# An antibody Fv against a helix-turn-helix protein

The target is a helix-turn-helix domain protein from Phascolarctobacterium, and the sequence used may be one domain of it. The site centers on two helices and the short loop joining them, with a further helix at its edge.

Target sequence: MQKYIGRQLKTARLNKKLTQEQIAEAVGLSAKHYGCIERGEVSTTVAVLTRLQQVLEFEVSIMIKK

Starting Fv: VH: EVQLVQSGAEVKKPGSSVKVSCKASGGSFRSHQMSWVRQAPGQGLEWMGVIIPIIDIANYAQKFQGRVTITADESTSTAYMELSSLRSEDTAVYYCARRSDSVSSDVFSYWGQGTLVTVSS VL: NFMLTQPHSVSESPGKTVTISCTRSSGSIGSDDVQWYQQRPGSAPTTVIYEDNKRPSGVPDRFSGSIDSSSNSASLTISGLKTEDEADYYCQSFDNDTHSPVFGGGTKLTVL

The predicted pose of the binder on its target:
Amino acid sequence: MQKYIGRQLKTARLNKKLTQEQIAEAVGLSAKHYGCIERGEVSTTVAVLTRLQQVLEFEVSIMIKK
Amino acid sequence: EVQLVQSGAEVKKPGSSVKVSCKASGGSFRSHQMSWVRQAPGQGLEWMGVIIPIIDIANYAQKFQGRVTITADESTSTAYMELSSLRSEDTAVYYCARRSDSVSSDVFSYWGQGTLVTVSS
Amino acid sequence: NFMLTQPHSVSESPGKTVTISCTRSSGSIGSDDVQWYQQRPGSAPTTVIYEDNKRPSGVPDRFSGSIDSSSNSASLTISGLKTEDEADYYCQSFDNDTHSPVFGGGTKLTVL
């Protein structure tokens, strides 16, 4: 899940021609922490993800499988 | 090289507002953010907020929510910080600061010269 | 919400070594990069260390930075002290919960 979300964020960011630093500052994260989220090394909260979707103007579909 | 030049010193009365400008030269204004950091006399550095001009988004430190407005004018390569409802505790040097393109970190590599704002009765 | 605590002042003789500590009050010091700034009287801060231990171009190699997980602190070490090193020094990290950079309280370095 973390890697899937990270790849979606990276794609959306590059489509907007934004740096990791610009996105991090826009959503109130350190550049280091945002980079970790984008690489799938750490998880993010629903609140942060929602703000990222608003800034990047993309949708993430989350499917829960058992 | 990026240079940040700020507006001159100001003396203000309590309850009024101040607007400080920061003109950037020697780099792309749109593709960079601009932060504002203040320093009361004899005190440490205090981050106030940031503007990201390319997406026109500002974020503010919780302490200043509701009192600070940070904006940018891309046509003049100038950022602005406006602080309202001034109190004597707002007497400080106000710096604009920004990160380097060549460093992928949260370091403030470029600083303006500072603007002294004095709030006196 | 965390704070970065620095000693109020440190002093040492020319040619000696000084270490300025920066202790994080909650959460790990390793969670985010630590920067160090030098500020001389009447001047804006300038960067001496970024990303824990890296030096910008023009900063002499007698300035070094380190992280100590056991004490939850960062350190700025200045060897071969010179009188020109007399300044205020600030550490800085980032608080992802309050969405803001956090500065230490600053340390006045006196070179006797």

Every structure and every effect on binding described here comes from computation, not from experiment. Numbering runs sequentially along each chain, and antibody residues are marked heavy or light. Each mutant is compared with the parent sequence, meaning the best design up to that point.

In the starting model, the heavy chain covers the target helix carrying E21, Q22, E25 and A26. The light chain meets the target loop G28, L29 and S30, along with K32 and H33 just beyond it.

## The light chain at the target loop and K32

Would light F94T be a step backward for this binder? Yes, predicted binding worsens. In the parent sequence, light F94 of CDR-L3 lays its ring against target G28, L29 and S30. Glycine leaves the backbone exposed, which suits a flat aromatic partner. The mutant has no reliable modelled pose, but threonine is probably too small to cover this surface.

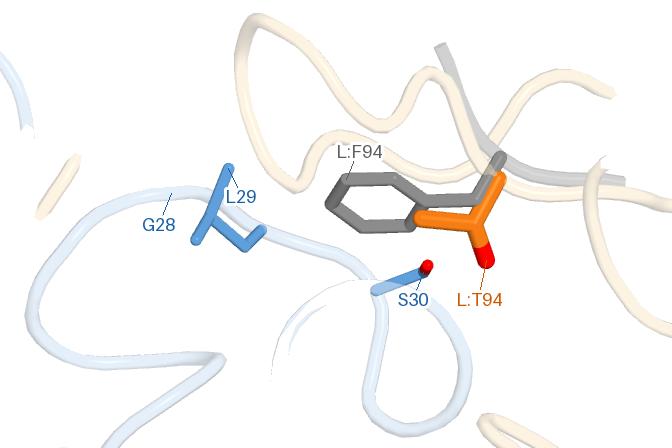
Light F94T laid onto the parent's pose, with the old side chain gray, the new one orange and target G28, L29 and S30 blue. Here and below, any dashes link polar atoms that lie close in one sampled model; a bond that most other predictions lack is treated as absent in the text.

Is it correct to say that the light D33Y mutant outperforms the parent sequence? No, computed performance is on par. Light D33 in CDR-L1 forms a salt bridge with target K32, whereas tyrosine rests against the same lysine. Contact between the ring and the lysine's long side chain may make up for the lost charge pair. The aspartate stays.

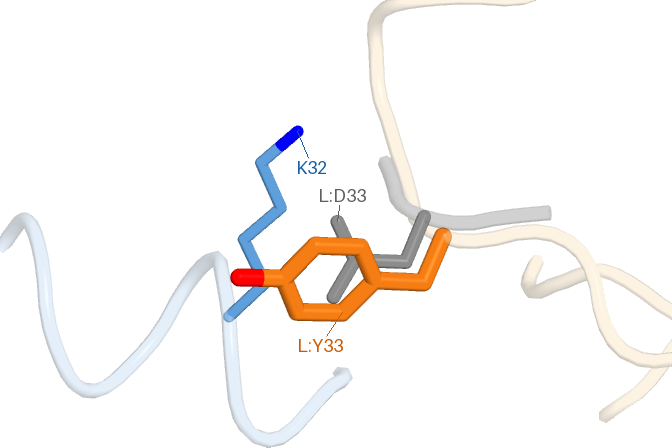
Light D33Y beside target K32.

## CDR-H3 and CDR-L1 at the rim

If the binder carried heavy S104T, would its binding get stronger? No, it is predicted to weaken instead. Heavy S104 in CDR-H3 only grazes target E21, and the mutant cannot be placed on the target with confidence. So faint a contact does not explain the loss.

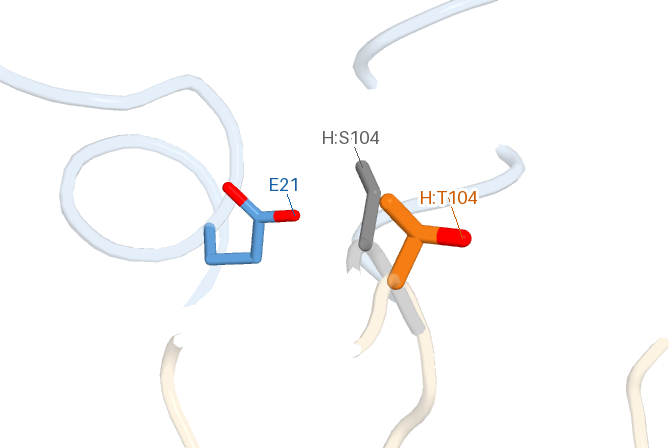
Heavy S104T near target E21.

Would heavy S104Y set this binder back? Yes, modelled binding worsens. A large ring replaces the small serine at the edge of target E21, and no dependable pose emerges. The loop may have trouble accommodating the bulk, though the contacts do not establish this.

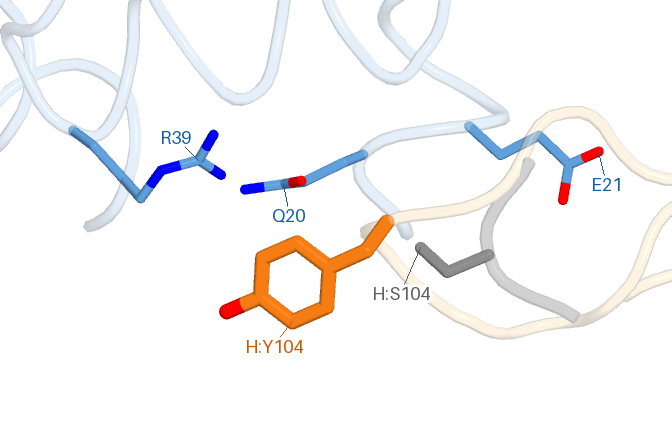
Heavy S104Y with target Q20, E21 and R39.

Does the light S31A mutant outperform the parent sequence? No, the two are predicted to be on par. Serine and alanine alike only brush target K32, suggesting that the hydroxyl contributes little. Elsewhere, heavy R99 loses its contact with target E21 at no evident net cost. The mutation is not kept.

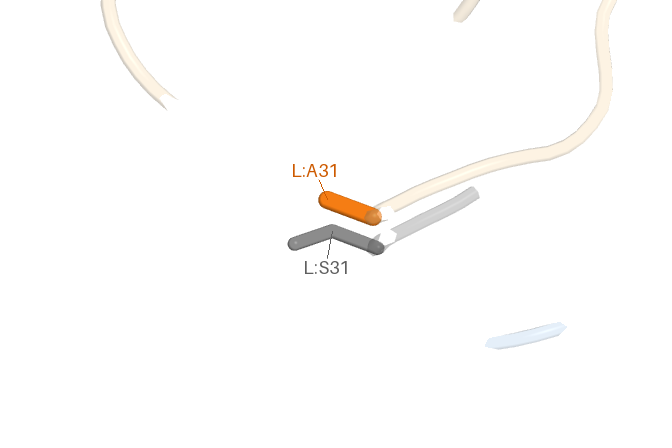
Light S31A, with no target residue close enough to be drawn.

## CDR-L3 and the heavy chain around the turn

If the binder carried light F94N, would it hold the target more tightly? No, binding is expected to weaken. The ring that covers target G28, L29 and S30 gives way to a small amide, and the mutant's pose is uncertain. As with threonine, a smaller polar side chain seems unable to replace the broad aromatic face.

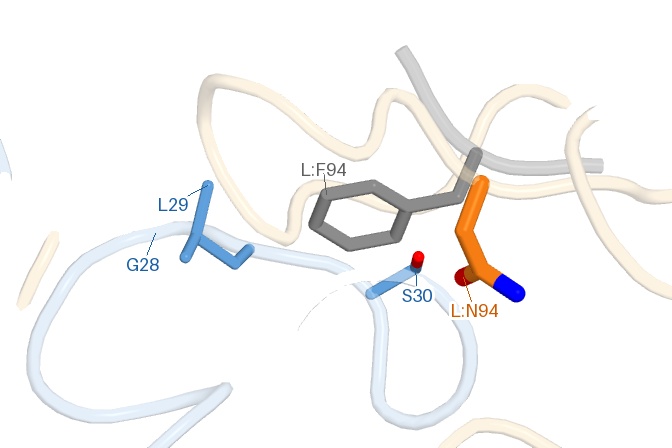
Light F94N laid onto the parent's pose, with target G28, L29 and S30.

Would heavy R99N be a step backward? Yes, computed binding declines. Heavy R99 in CDR-H3 lies against target E21 and E25 and forms a salt bridge with E25. The mutant yields no trustworthy pose. Asparagine lacks both the reach and the positive charge that suit this acidic patch, and either loss could be responsible.

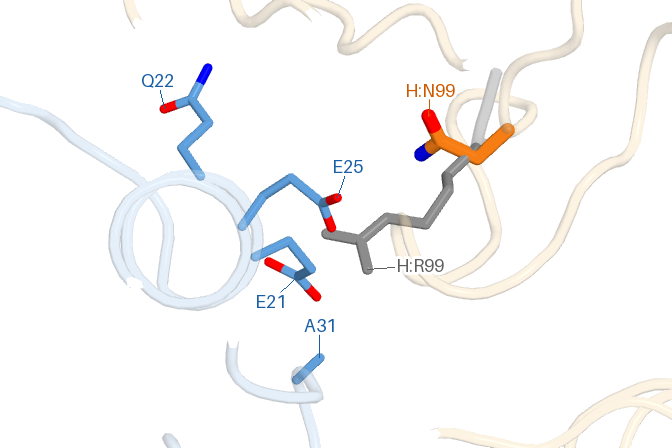
Heavy R99N with target E21, Q22, E25 and A31.

Is it fair to say that the heavy N59Q mutant outperforms the parent sequence? No, it underperforms in the prediction. Heavy N59 in CDR-H2 makes hydrogen bonds to the backbone of target E25 and A26, and also to target R51. Glutamine keeps the amide but adds a carbon, and no convincing pose results. These bonds probably depend on the amide sitting at just this distance.

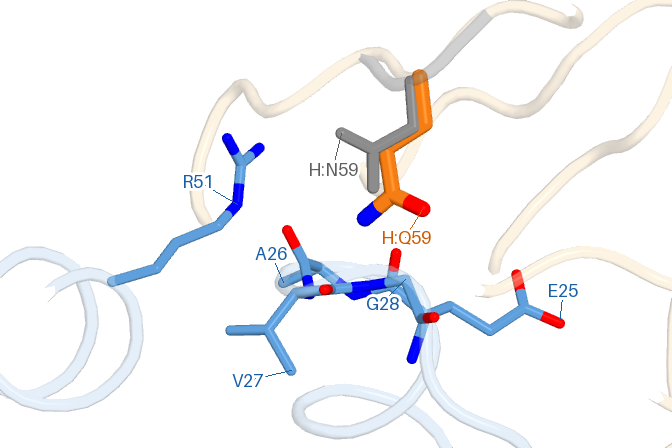
Heavy N59Q laid onto the parent's pose, with target E25 through G28 and R51.

With light N96T, would binding get stronger? No, the model has it weakening. Light N96 in CDR-L3 nestles against target L29 and H33 and makes a hydrogen bond to the backbone of target S30. The mutant cannot be positioned reliably, but the shorter, branched threonine plausibly fails to reach that backbone.

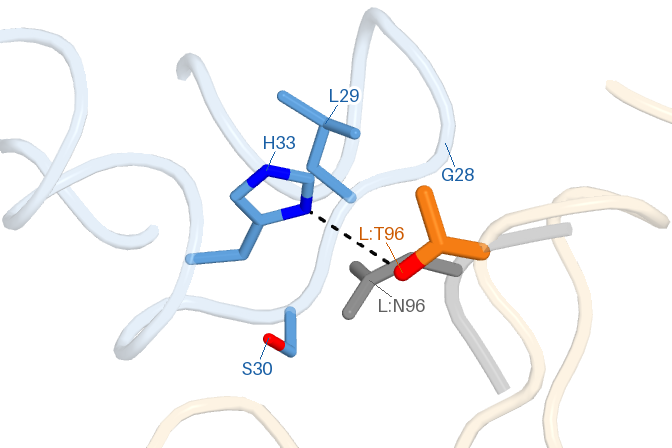
Light N96T with target G28, L29, S30 and H33.

Would heavy N59D cost this binder ground? Yes, predicted binding worsens, and the pose is left in doubt. Aspartate matches asparagine in size and might seem a natural partner for target R51. However, it cannot donate hydrogen bonds to the backbone carbonyls of target E25 and A26. Together with the glutamine result, this suggests that the position needs both asparagine's length and its donor group.

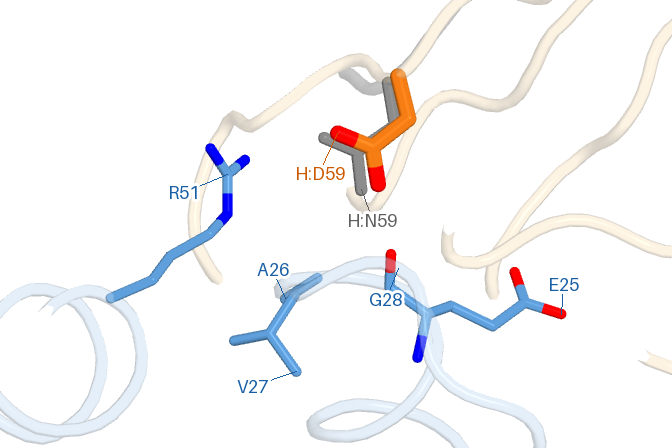
Heavy N59D laid onto the parent's pose, with target E25 through G28 and R51.

Is it correct to say that the heavy I52V mutant outperforms the parent sequence? Correct, it is predicted to bind better. Heavy I52 in CDR-H2 sits against target Q22, E25 and A26, while valine touches E25 and A26 in this model. No contact is gained, so the contacts alone do not explain the result, although a smaller branched side chain may fit the helix more comfortably. Heavy I52V joins the parent sequence.

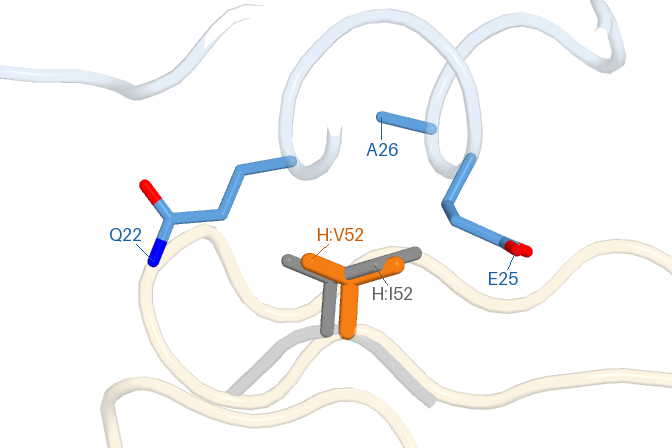
Heavy I52V with target Q22, E25 and A26.

If the binder now carried light F94Y, would its binding get stronger? No, modelled binding stays about the same. Tyrosine preserves the ring's contact with target G28, L29 and S30 and adds hydrogen bonds to the backbone of G28 and L29. Those bonds may only repay the cost of taking the hydroxyl out of water. Across the mutants at this position, the ring appears to be what matters, and phenylalanine remains.

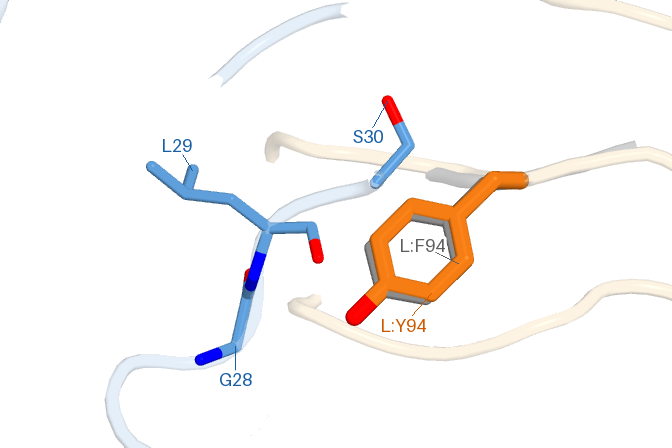
Light F94Y with target G28, L29 and S30.

## Around target E21 and E25

Would heavy S104T be a step backward now that the parent sequence contains heavy V52? No, the prediction is more like standing still. In this parent, the backbone of heavy S104 makes a hydrogen bond to target E21, whereas threonine only skims target E21, A31 and K32. The same mutation fares worse in the starting design, so its effect may depend on the surrounding sequence in a way these contacts do not explain. Serine is retained.

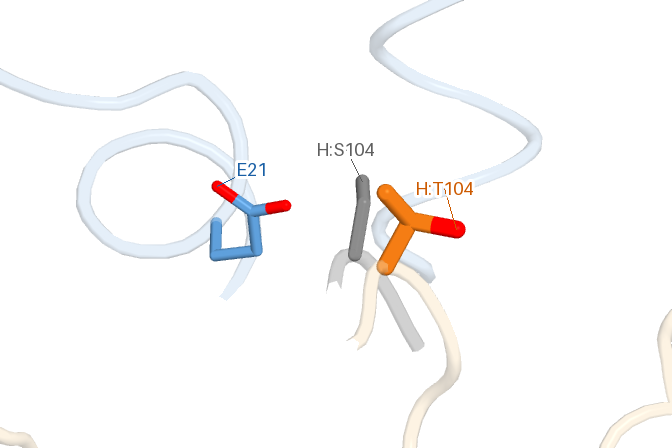
Heavy S104T beside target E21.

Does the heavy Q33A mutant outperform the parent sequence? It does, and by a large predicted margin. Heavy Q33 in CDR-H1 lies against target E25, and alanine keeps that contact, so no new partner accounts for the gain. One possibility is that glutamine crowds the glutamate, which also pairs with heavy R99, while a methyl group leaves it room. Heavy Q33A is carried forward.

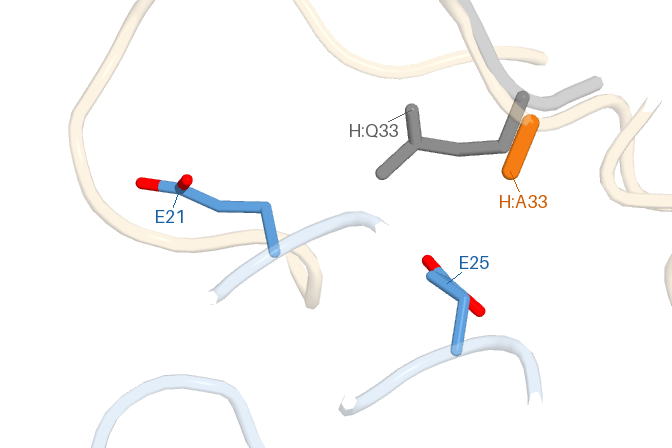
Heavy Q33A with target E21 and E25.

If the binder carried light P101K, would its binding get stronger? Yes, it is predicted to strengthen. Light P101 in CDR-L3 has no consistent contact with the target, but lysine reaches target E25 and forms a salt bridge. This added positive partner for the glutamate probably explains the gain, even though heavy I55 loses a contact with target A26. Light P101K is kept.

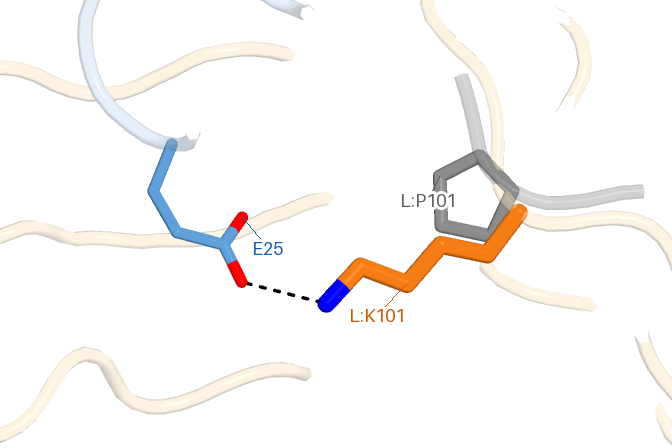
Light P101K beside target E25.

## The whole interface

The best design overall is heavy Q33A/I52V with light P101K. It is predicted to bind far better than the starting Fv, and confidence in its modelled interface is moderate.

Final Fv: VH: EVQLVQSGAEVKKPGSSVKVSCKASGGSFRSHAMSWVRQAPGQGLEWMGVIVPIIDIANYAQKFQGRVTITADESTSTAYMELSSLRSEDTAVYYCARRSDSVSSDVFSYWGQGTLVTVSS VL: NFMLTQPHSVSESPGKTVTISCTRSSGSIGSDDVQWYQQRPGSAPTTVIYEDNKRPSGVPDRFSGSIDSSSNSASLTISGLKTEDEADYYCQSFDNDTHSKVFGGGTKLTVL

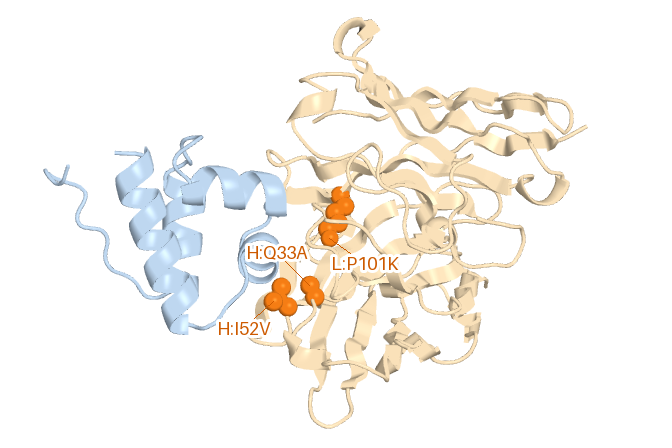
The final complex, with the target pale blue, the binder pale orange and the side chains of heavy Q33A/I52V and light P101K as orange spheres.

The predictions favor a binder that meets target E25 with long, positive side chains, supplied here by heavy R99 and light K101. Against the same helix they favor compact nonpolar residues, above all alanine at heavy 33 and also valine at heavy 52. Heavy 59 does best as asparagine, which links the helix backbone to target R51.

At the target loop, the models prefer an aromatic ring at light 94, either phenylalanine or tyrosine, and asparagine at light 96 to reach the backbone. The positions near target K32 look more forgiving, with alanine tolerated at light 31 and tyrosine at light 33.

The predictions argue against small polar residues at light 94, threonine at light 96, a short neutral residue at heavy 99, and a longer or acidic substitute at heavy 59. Heavy 104 is best left as serine, since tyrosine lowers predicted binding and threonine at most matches it.